# Tuning a minibinder against a Curtobacterium NUDIX protein

The target is a NUDIX domain-containing protein from an unclassified Curtobacterium. Its binding site consists mostly of loops, together with parts of a strand and a helix.

Target sequence: MRIRSAAVVVRDESLLVIDRLKNGRHYCVLPGGGVEEGESLREACQRELREETGLDASIGDLLDVPVDSAVPAAYFVAQVRPGPFLLGGLEVDRASELNQYEPRWVKVGLLAHIPLVPEAAREAVKLVLEAHR

Starting binder, a helical miniprotein of 72 residues: MEEKIKEKFQKIYRKVLRLADKGLIKPIKVFDLYYKMAQLLEEGIDDEEEVEEAFKIINKLLDIIKEAEKRQ

This is the structural model for those sequences.
Amino acid sequence: MRIRSAAVVVRDESLLVIDRLKNGRHYCVLPGGGVEEGESLREACQRELREETGLDASIGDLLDVPVDSAVPAAYFVAQVRPGPFLLGGLEVDRASELNQYEPRWVKVGLLAHIPLVPEAAREAVKLVLEAHR
Amino acid sequence: MEEKIKEKFQKIYRKVLRLADKGLIKPIKVFDLYYKMAQLLEEGIDDEEEVEEAFKIINKLLDIIKEAEKRQ
């Protein structure tokens, strides 16, 4: 059983997300994953972001996000250096089209139109966007 | 009662995450307690046994916090 550690990365007015298509359901999540034994929350966030996107990240502050009733998660603000997404950063399961994962930048003005889950992820993004204003 | 338990749990959990981020709590030590509380909240906290279990989890988390704060 693992807590998830995830990153809110906003760059050039765009949010970094991971698109998923699973069993015909399209949804988006923040980059992140389970914290491994012997690993800090920050180490897991860094590792997962690199694995999923191939980008170098600087992990910033822990965000004060309301507890999600589904899965425990820590959310960090993070920054990345610009660069292409690496194909070798495959958490991408290509056994079938139903389990595709792709990193993507989404304009923050379009966030209401994307299926970002869970609700805690939306709250985390909101906190970051409010801090810039 | 359930709302009060949820509110208290949220404050405690946020503090646990901050202490874990500082290296003062190992995340593995709190995972099971969080999942037990999440399960209780998802199923609903209706009877005295469920309320008692929720406060036992809260009290265990508070003890973990107290131990971690002694190391600051």
């Amino acid at each position: 059983m693992r807590i998830r550690s995830a990153a809110v990365v906003v760059r050039d007015e765009s949010l970094l997300v991971i698109d998923r298509l699973k069993n015909g359901r399209h949804y988006c999540v923040l980059p992140g994953g389970g914290v491994e034994e012997g690993e800090s929350l920050r180490e897991a966030c860094q590792r997962e972001l690199r694995e999923e996107t191939g980008l170098d990240a600087s992990i910033g502050d822990l965000l004060d996000v309301p507890v999600d009733s589904a899965v425990p998660a820590a959310y960090f603000v993070a920054q990345v250096r610009p660069g292409p997404f690496l194909l070798g950063g495959l958490e991408v399961d290509r056994a079938s089209e139903l389990n595709q994962y792709e990193p993507r930048w989404v304009k923050v003005g379009l966030l209401a139109h994307i299926p970002l889950v869970p609700e805690a992820a939306r709250e985390a993004v909101k906190l970051v966007l409010e801090a810039h204003r | 009662m359930e709302e009060k338990i949820k509110e208290k749990f949220q404050k405690i959990y946020r503090k646990v995450l901050r202490l874990a981020d500082k290296g003062l709590i190992k995340p593995i030590k709190v995972f099971d307690l969080y999942y037990k509380m999440a399960q209780l909240l998802e199923e609903g906290i209706d009877d005295e046994e469920e309320v008692e279990e929720a406060f036992k989890i809260i009290n265990k988390l508070l003890d973990i916090i107290k131990e971690a704060e002694k190391r600051q």

Binder helix 1 runs from the target loop around V67, across strand residues A74 and F76, to L41 and R42. Binder helix 2 faces the target's N-terminal residues, V35, L41 and P72.

All structures and binding outcomes here are computed predictions, not measurements. Each design is compared with the parent sequence, meaning the best one so far.

## F31E+Y35K

The paired replacement F31E+Y35K in helix 2 is predicted to strengthen binding. Binder F31 lies against target R2, I3 and V35; glutamate gives up V35 but adds a hydrogen bond to the I3 backbone. Binder K35 keeps the tyrosine's contact with target M1, losing P72 and a hydrogen bond to the R2 backbone. Elsewhere, binder F9 and R14 gain packing against target V67 and D64, respectively.

An acidic side chain may suit the positively charged surroundings of target R2, but this design cannot separate the two replacements. Both enter the parent sequence.

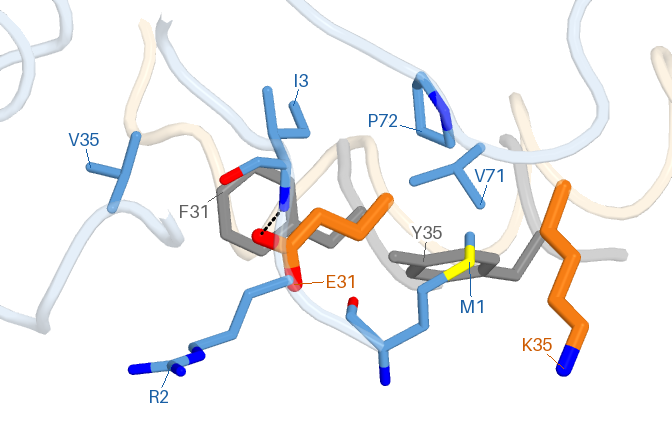
F31E+Y35K beside target M1, R2, I3, V35, V71 and P72, with old side chains gray, new ones orange and target residues blue. The close-ups each come from a single predicted structure, whose polar contacts are dashed; the text counts only contacts that most of the models share.

## R18E

With R18E, predicted binding is essentially unchanged. Arginine and glutamate at this helix 1 position both merely graze target L62, which may be why reversing the charge matters so little. The parent sequence keeps R18.

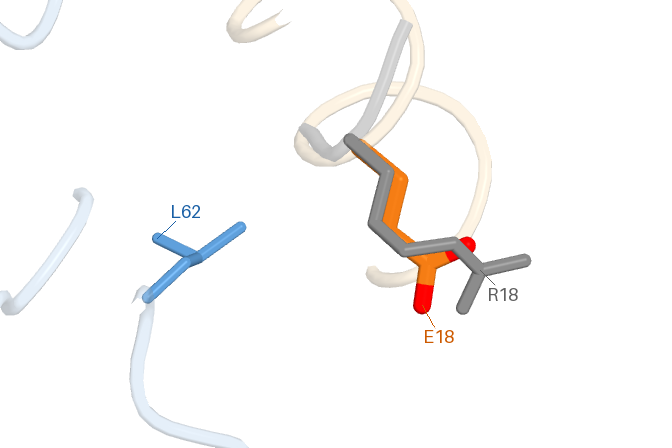
R18E beside target L62.

## D21F

D21F makes the modelled interaction much weaker. Binder D21, in helix 1, forms a salt bridge with target R42 and rests against R42 and F76. Phenylalanine removes the charge and adds bulk, either of which could be responsible. The design cannot be placed reliably on the target and is set aside.

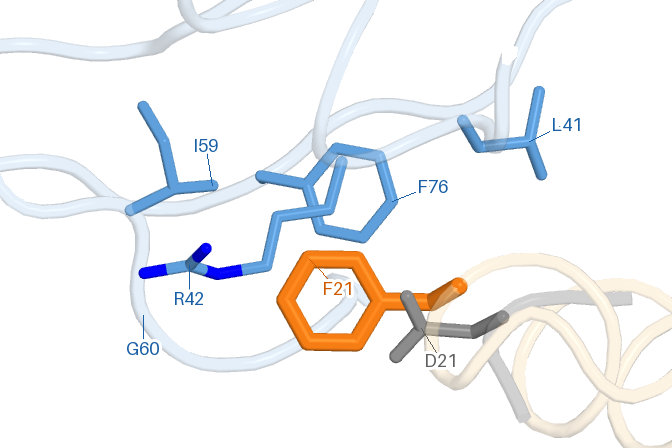
D21F with target L41, R42, I59, G60 and F76.

## D21M+P27F

The design carrying D21M+P27F is predicted to bind far more weakly. Methionine cannot reproduce the salt bridge to target R42, while phenylalanine replaces a compact helix 2 proline that touches target L41. No dependable binding arrangement emerges, and the loss cannot be divided between the replacements. Neither is kept.

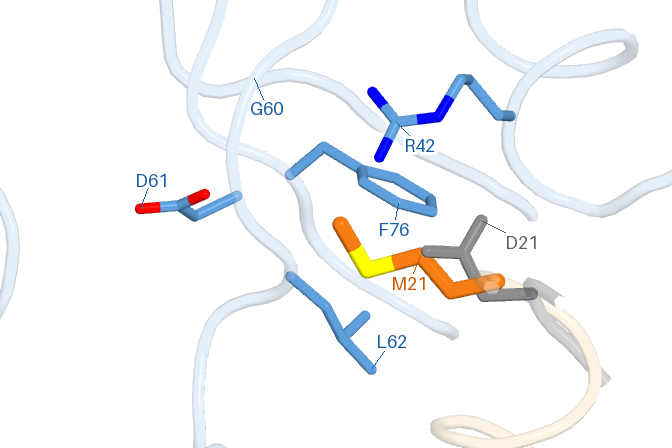
D21M with target R42, G60, D61, L62 and F76.

## I28S

Predicted binding is stronger with I28S. Neither isoleucine nor serine at this helix 2 position holds a consistent contact with the target in this comparison, so the contacts do not explain the gain. S28 joins E31 and K35 in the parent sequence.

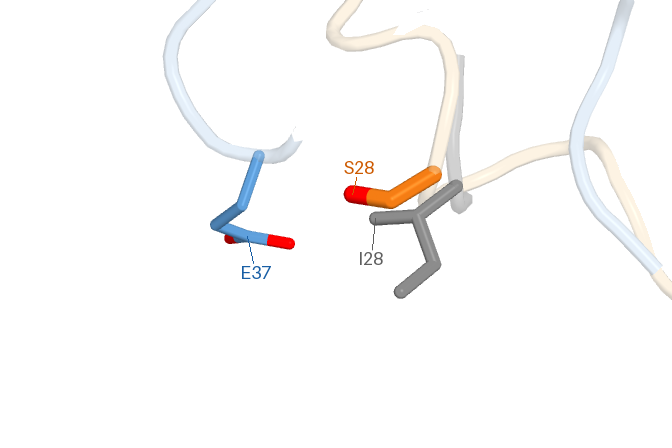
I28S beside target E37.

## D21L

D21L is predicted to weaken binding greatly. Leucine branches much as aspartate does, but offers target R42 no charge, and the binder's placement becomes uncertain. This suggests that a similar shape is not enough here. D21 stays.

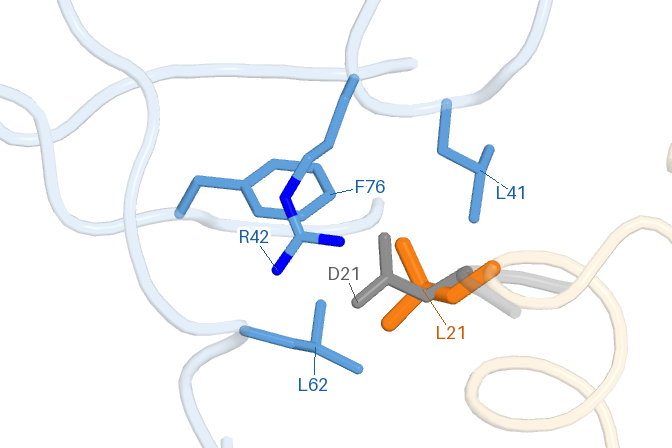
D21L with target L41, R42, L62 and F76.

## E31R

With E31R, the modelled interaction gets much weaker. Binder E31 contacts target R2 and I3 and hydrogen bonds to the I3 backbone. Arginine instead lies against M1 and R2 and bonds to the M1 backbone. Its side chain donates hydrogen bonds where glutamate accepts them, and its charge may be unwelcome beside target R2. The replacement is dropped.

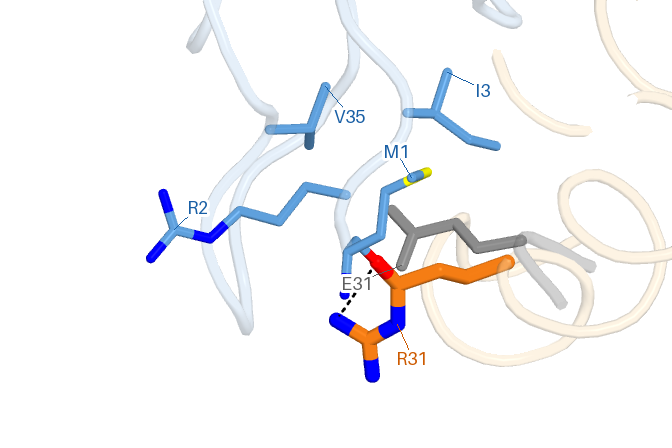
E31R with target M1, R2, I3 and V35.

## A20F

A20F leaves predicted binding far weaker. The helix 1 alanine touches target L41. Phenylalanine reaches both L41 and I3, but binder P27 loses its own contact with L41. The ring probably crowds a space shared by the two binder helices, so alanine's small size appears useful. A20 is retained.

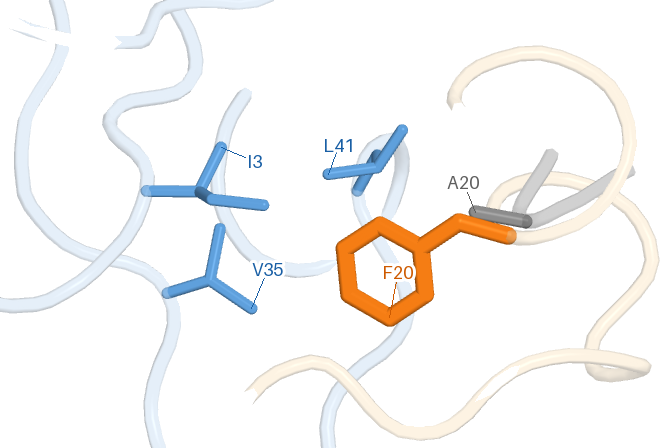
A20F with target I3, V35 and L41.

## E31K+I64T

Together, E31K+I64T are predicted to weaken binding. Binder K31 only brushes target M1, giving up glutamate's packing and its hydrogen bond to the target I3 backbone. Binder position 64, in helix 3, has no lasting target contact before or after. Packing is also lost between binder F9, R14 and D21 and target V67, D64 and R42, respectively. Position 31 is the likelier cause, though the pair alone cannot establish that. Neither replacement is carried forward.

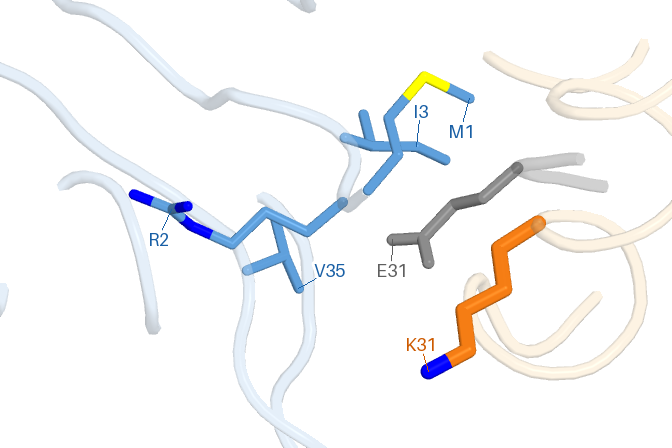
E31K with target M1, R2, I3 and V35.

## D21Y

The D21Y design is predicted to bind much more weakly. It has no reliable pose from which to read new contacts, but a neutral hydroxyl on a large ring seems a poor substitute for the carboxylate that pairs with target R42. The parent sequence stands.

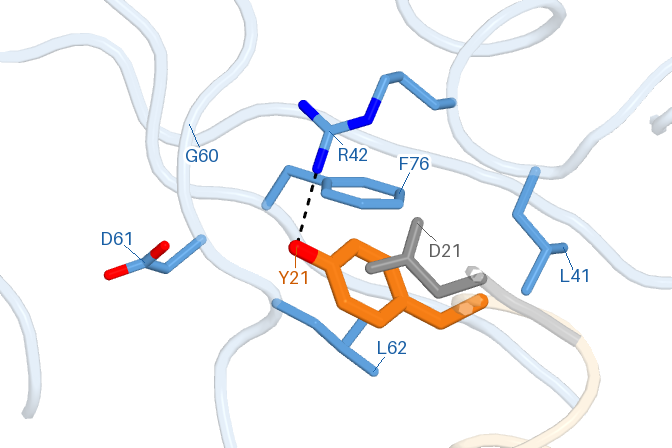
D21Y with target L41, R42, G60, D61, L62 and F76.

## E31K

For E31K alone, predicted binding is weaker. Lysine still touches target I3 but loses the backbone hydrogen bond and the contact with R2. This replacement therefore carries a cost without I64T. As with arginine, the result suggests that the site prefers an acidic hydrogen bond acceptor, and E31 is kept.

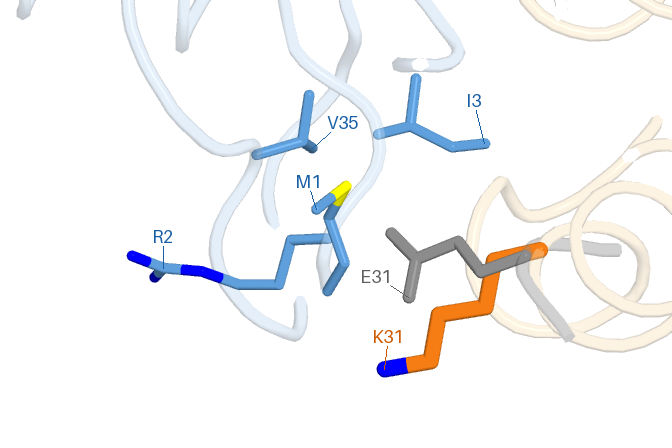
E31K beside target M1, R2, I3 and V35.

## L17Y

L17Y sharply weakens the modelled interaction. Binder L17, in helix 1, sits against target A74. Tyrosine also reaches target I3 and A73 and hydrogen bonds to the A73 backbone. These added contacts do not account for the loss; perhaps the larger, more polar side chain fits poorly against the strand. Leucine stays.

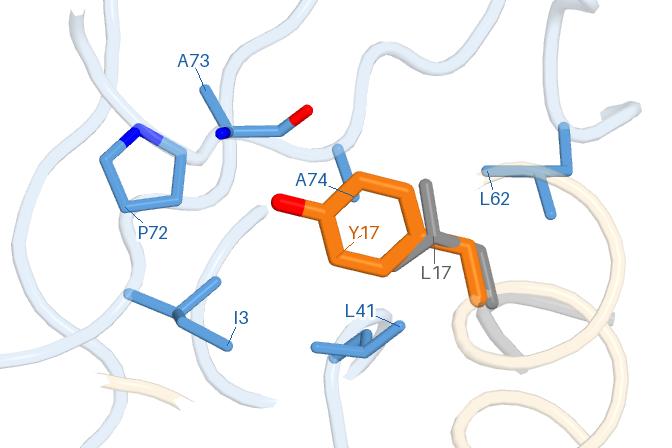
L17Y with target I3, L41, L62, P72, A73 and A74.

## R18H

R18H leaves predicted binding about the same. Arginine skims target L62 and D64, whereas histidine settles against L62. The closer contact brings no clear benefit, consistent with a position at the rim of the interface. The replacement is not adopted.

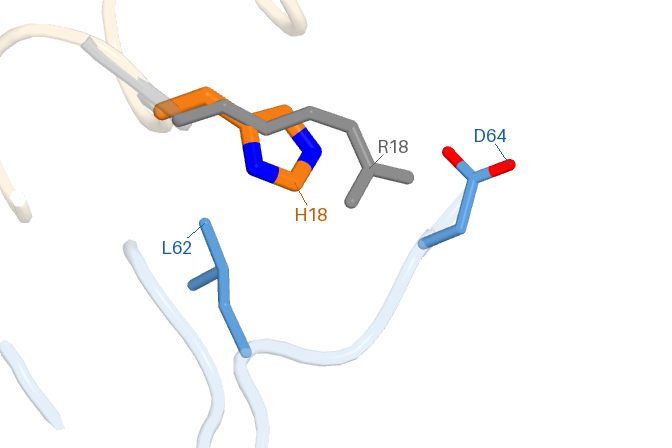
R18H beside target L62 and D64.

## Y13Q

The Y13Q design is predicted to bind much more tightly. Binder Y13, in helix 1, contacts target V67 and hydrogen bonds to the A73 backbone. Glutamine keeps the V67 contact and bonds instead to target S69.

Its neighbours adjust too. Binder F9 shifts from target V67 to S69, and binder R14 gains contact with target V65 and a hydrogen bond to the D64 backbone. Binder Q10 and D21 lose packing against target V67 and R42, respectively, although the D21 salt bridge persists. The slimmer, flexible amide may let helix 1 sit better along this loop. Q13 enters the parent sequence.

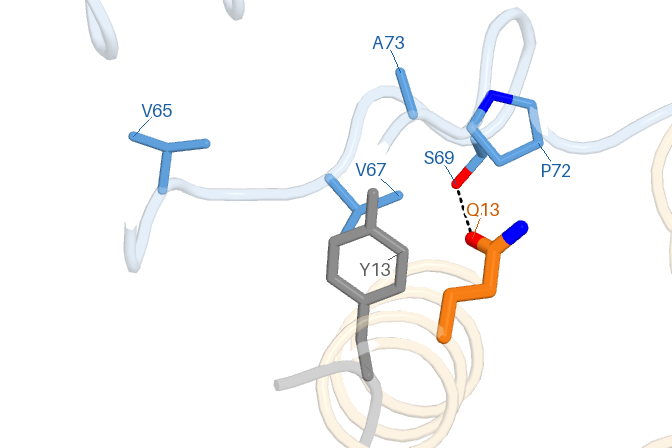
Y13Q with target V65, V67, S69, P72 and A73.

## D21M

On its own, D21M makes predicted binding far weaker. The parent's aspartate pairs with target R42 and touches L62 and F76, while the methionine design finds no convincing placement. Even a flexible hydrophobic side chain is a poor substitute, which points again to the missing charge. D21 is retained.

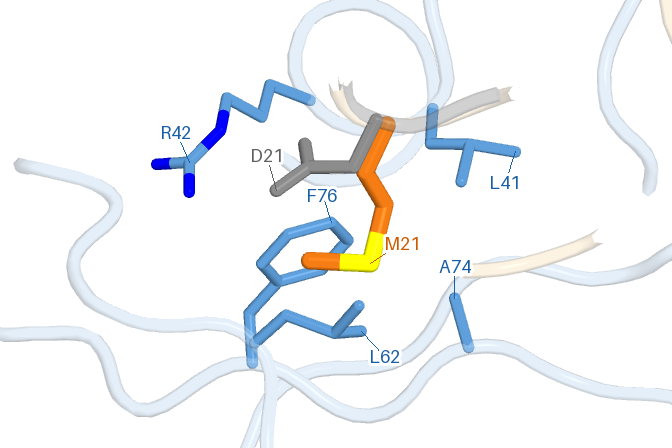
D21M laid onto the earlier design's pose, with target L41, R42, L62, A74 and F76.

## P27Y

P27Y is predicted to weaken binding substantially. In the parent sequence, P27 now nestles against target I3 and V35; tyrosine keeps only I3. Binder R14 loses its packing against target D64 and V67 and its bond to the D64 backbone, while binder R18 gains a salt bridge to D64. Such distant changes suggest that the bulky ring shifts the whole binder. Proline stays.

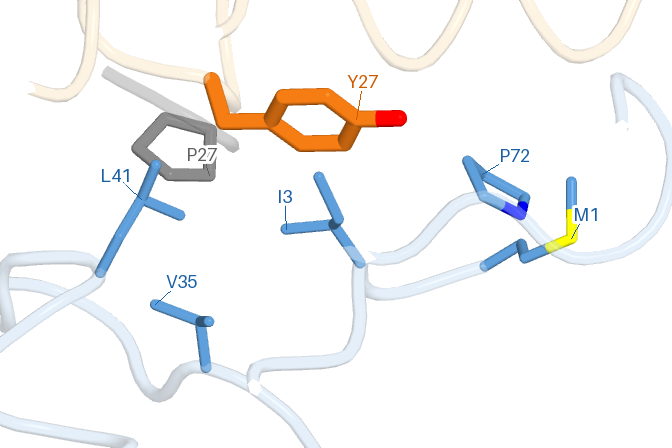
P27Y with target M1, I3, V35, L41 and P72.

## L17E

With L17E, the modelled interaction gets far weaker. Leucine covers target A73 and A74, whose methyl groups offer a carboxylate no partner. Burying a charge there is probably costly, though the design's pose is too uncertain to confirm this. The replacement is discarded.

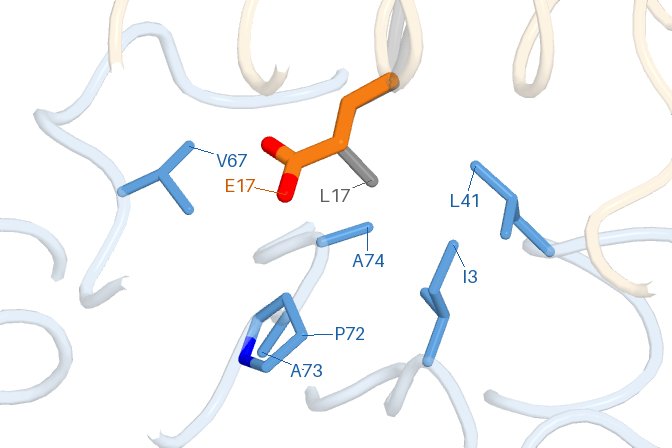
L17E laid onto the earlier design's pose, with target I3, L41, V67, P72, A73 and A74.

## Y13Q+I28S+F31E+Y35K

The best design overall carries Y13Q+I28S+F31E+Y35K and is predicted to bind much more tightly than the start.

Final sequence: MEEKIKEKFQKIQRKVLRLADKGLIKPSKVEDLYKKMAQLLEEGIDDEEEVEEAFKIINKLLDIIKEAEKRQ

Its interface is modelled with confidence. Here binder Q10 hydrogen bonds to the target V67 backbone, and binder S28 to target E37. The latter bond may help explain I28S, although it is not consistently present when serine is first introduced.

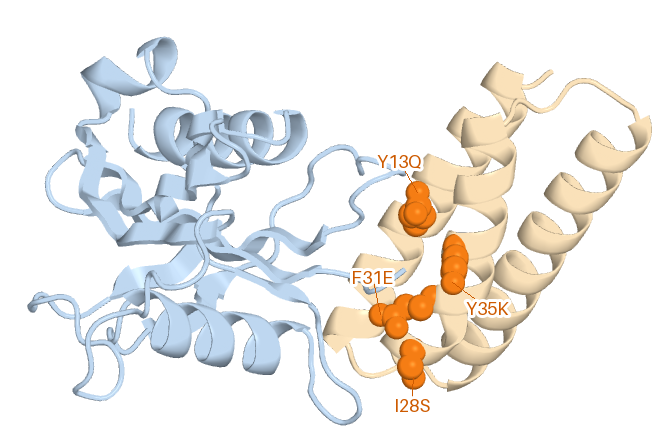
The final complex, with the target pale blue, the binder pale orange and side chains that differ from the start as orange spheres.

## What the target wants from a binder

On binder helix 1, the predictions favor aspartate at 21 to pair with target R42, leucine at 17 against the strand, a small residue at 20, and glutamine at 13 beside target S69. Binder F9, Q10 and R14 also engage the target's D64–S69 loop, though alternatives there are untested.

On helix 2, they favor compact proline at 27, serine over isoleucine at 28, and glutamate at 31 to accept a hydrogen bond from the target I3 backbone. Binder Y34, never varied, covers target M1, I3 and P72, while the separate value of binder K35 is unknown. Position 18 tolerates both replacements tried.

The predictions argue against hydrophobic or aromatic residues at binder position 21, large rings at 17, 20 and 27, negative charge at 17, and positive charge at 31.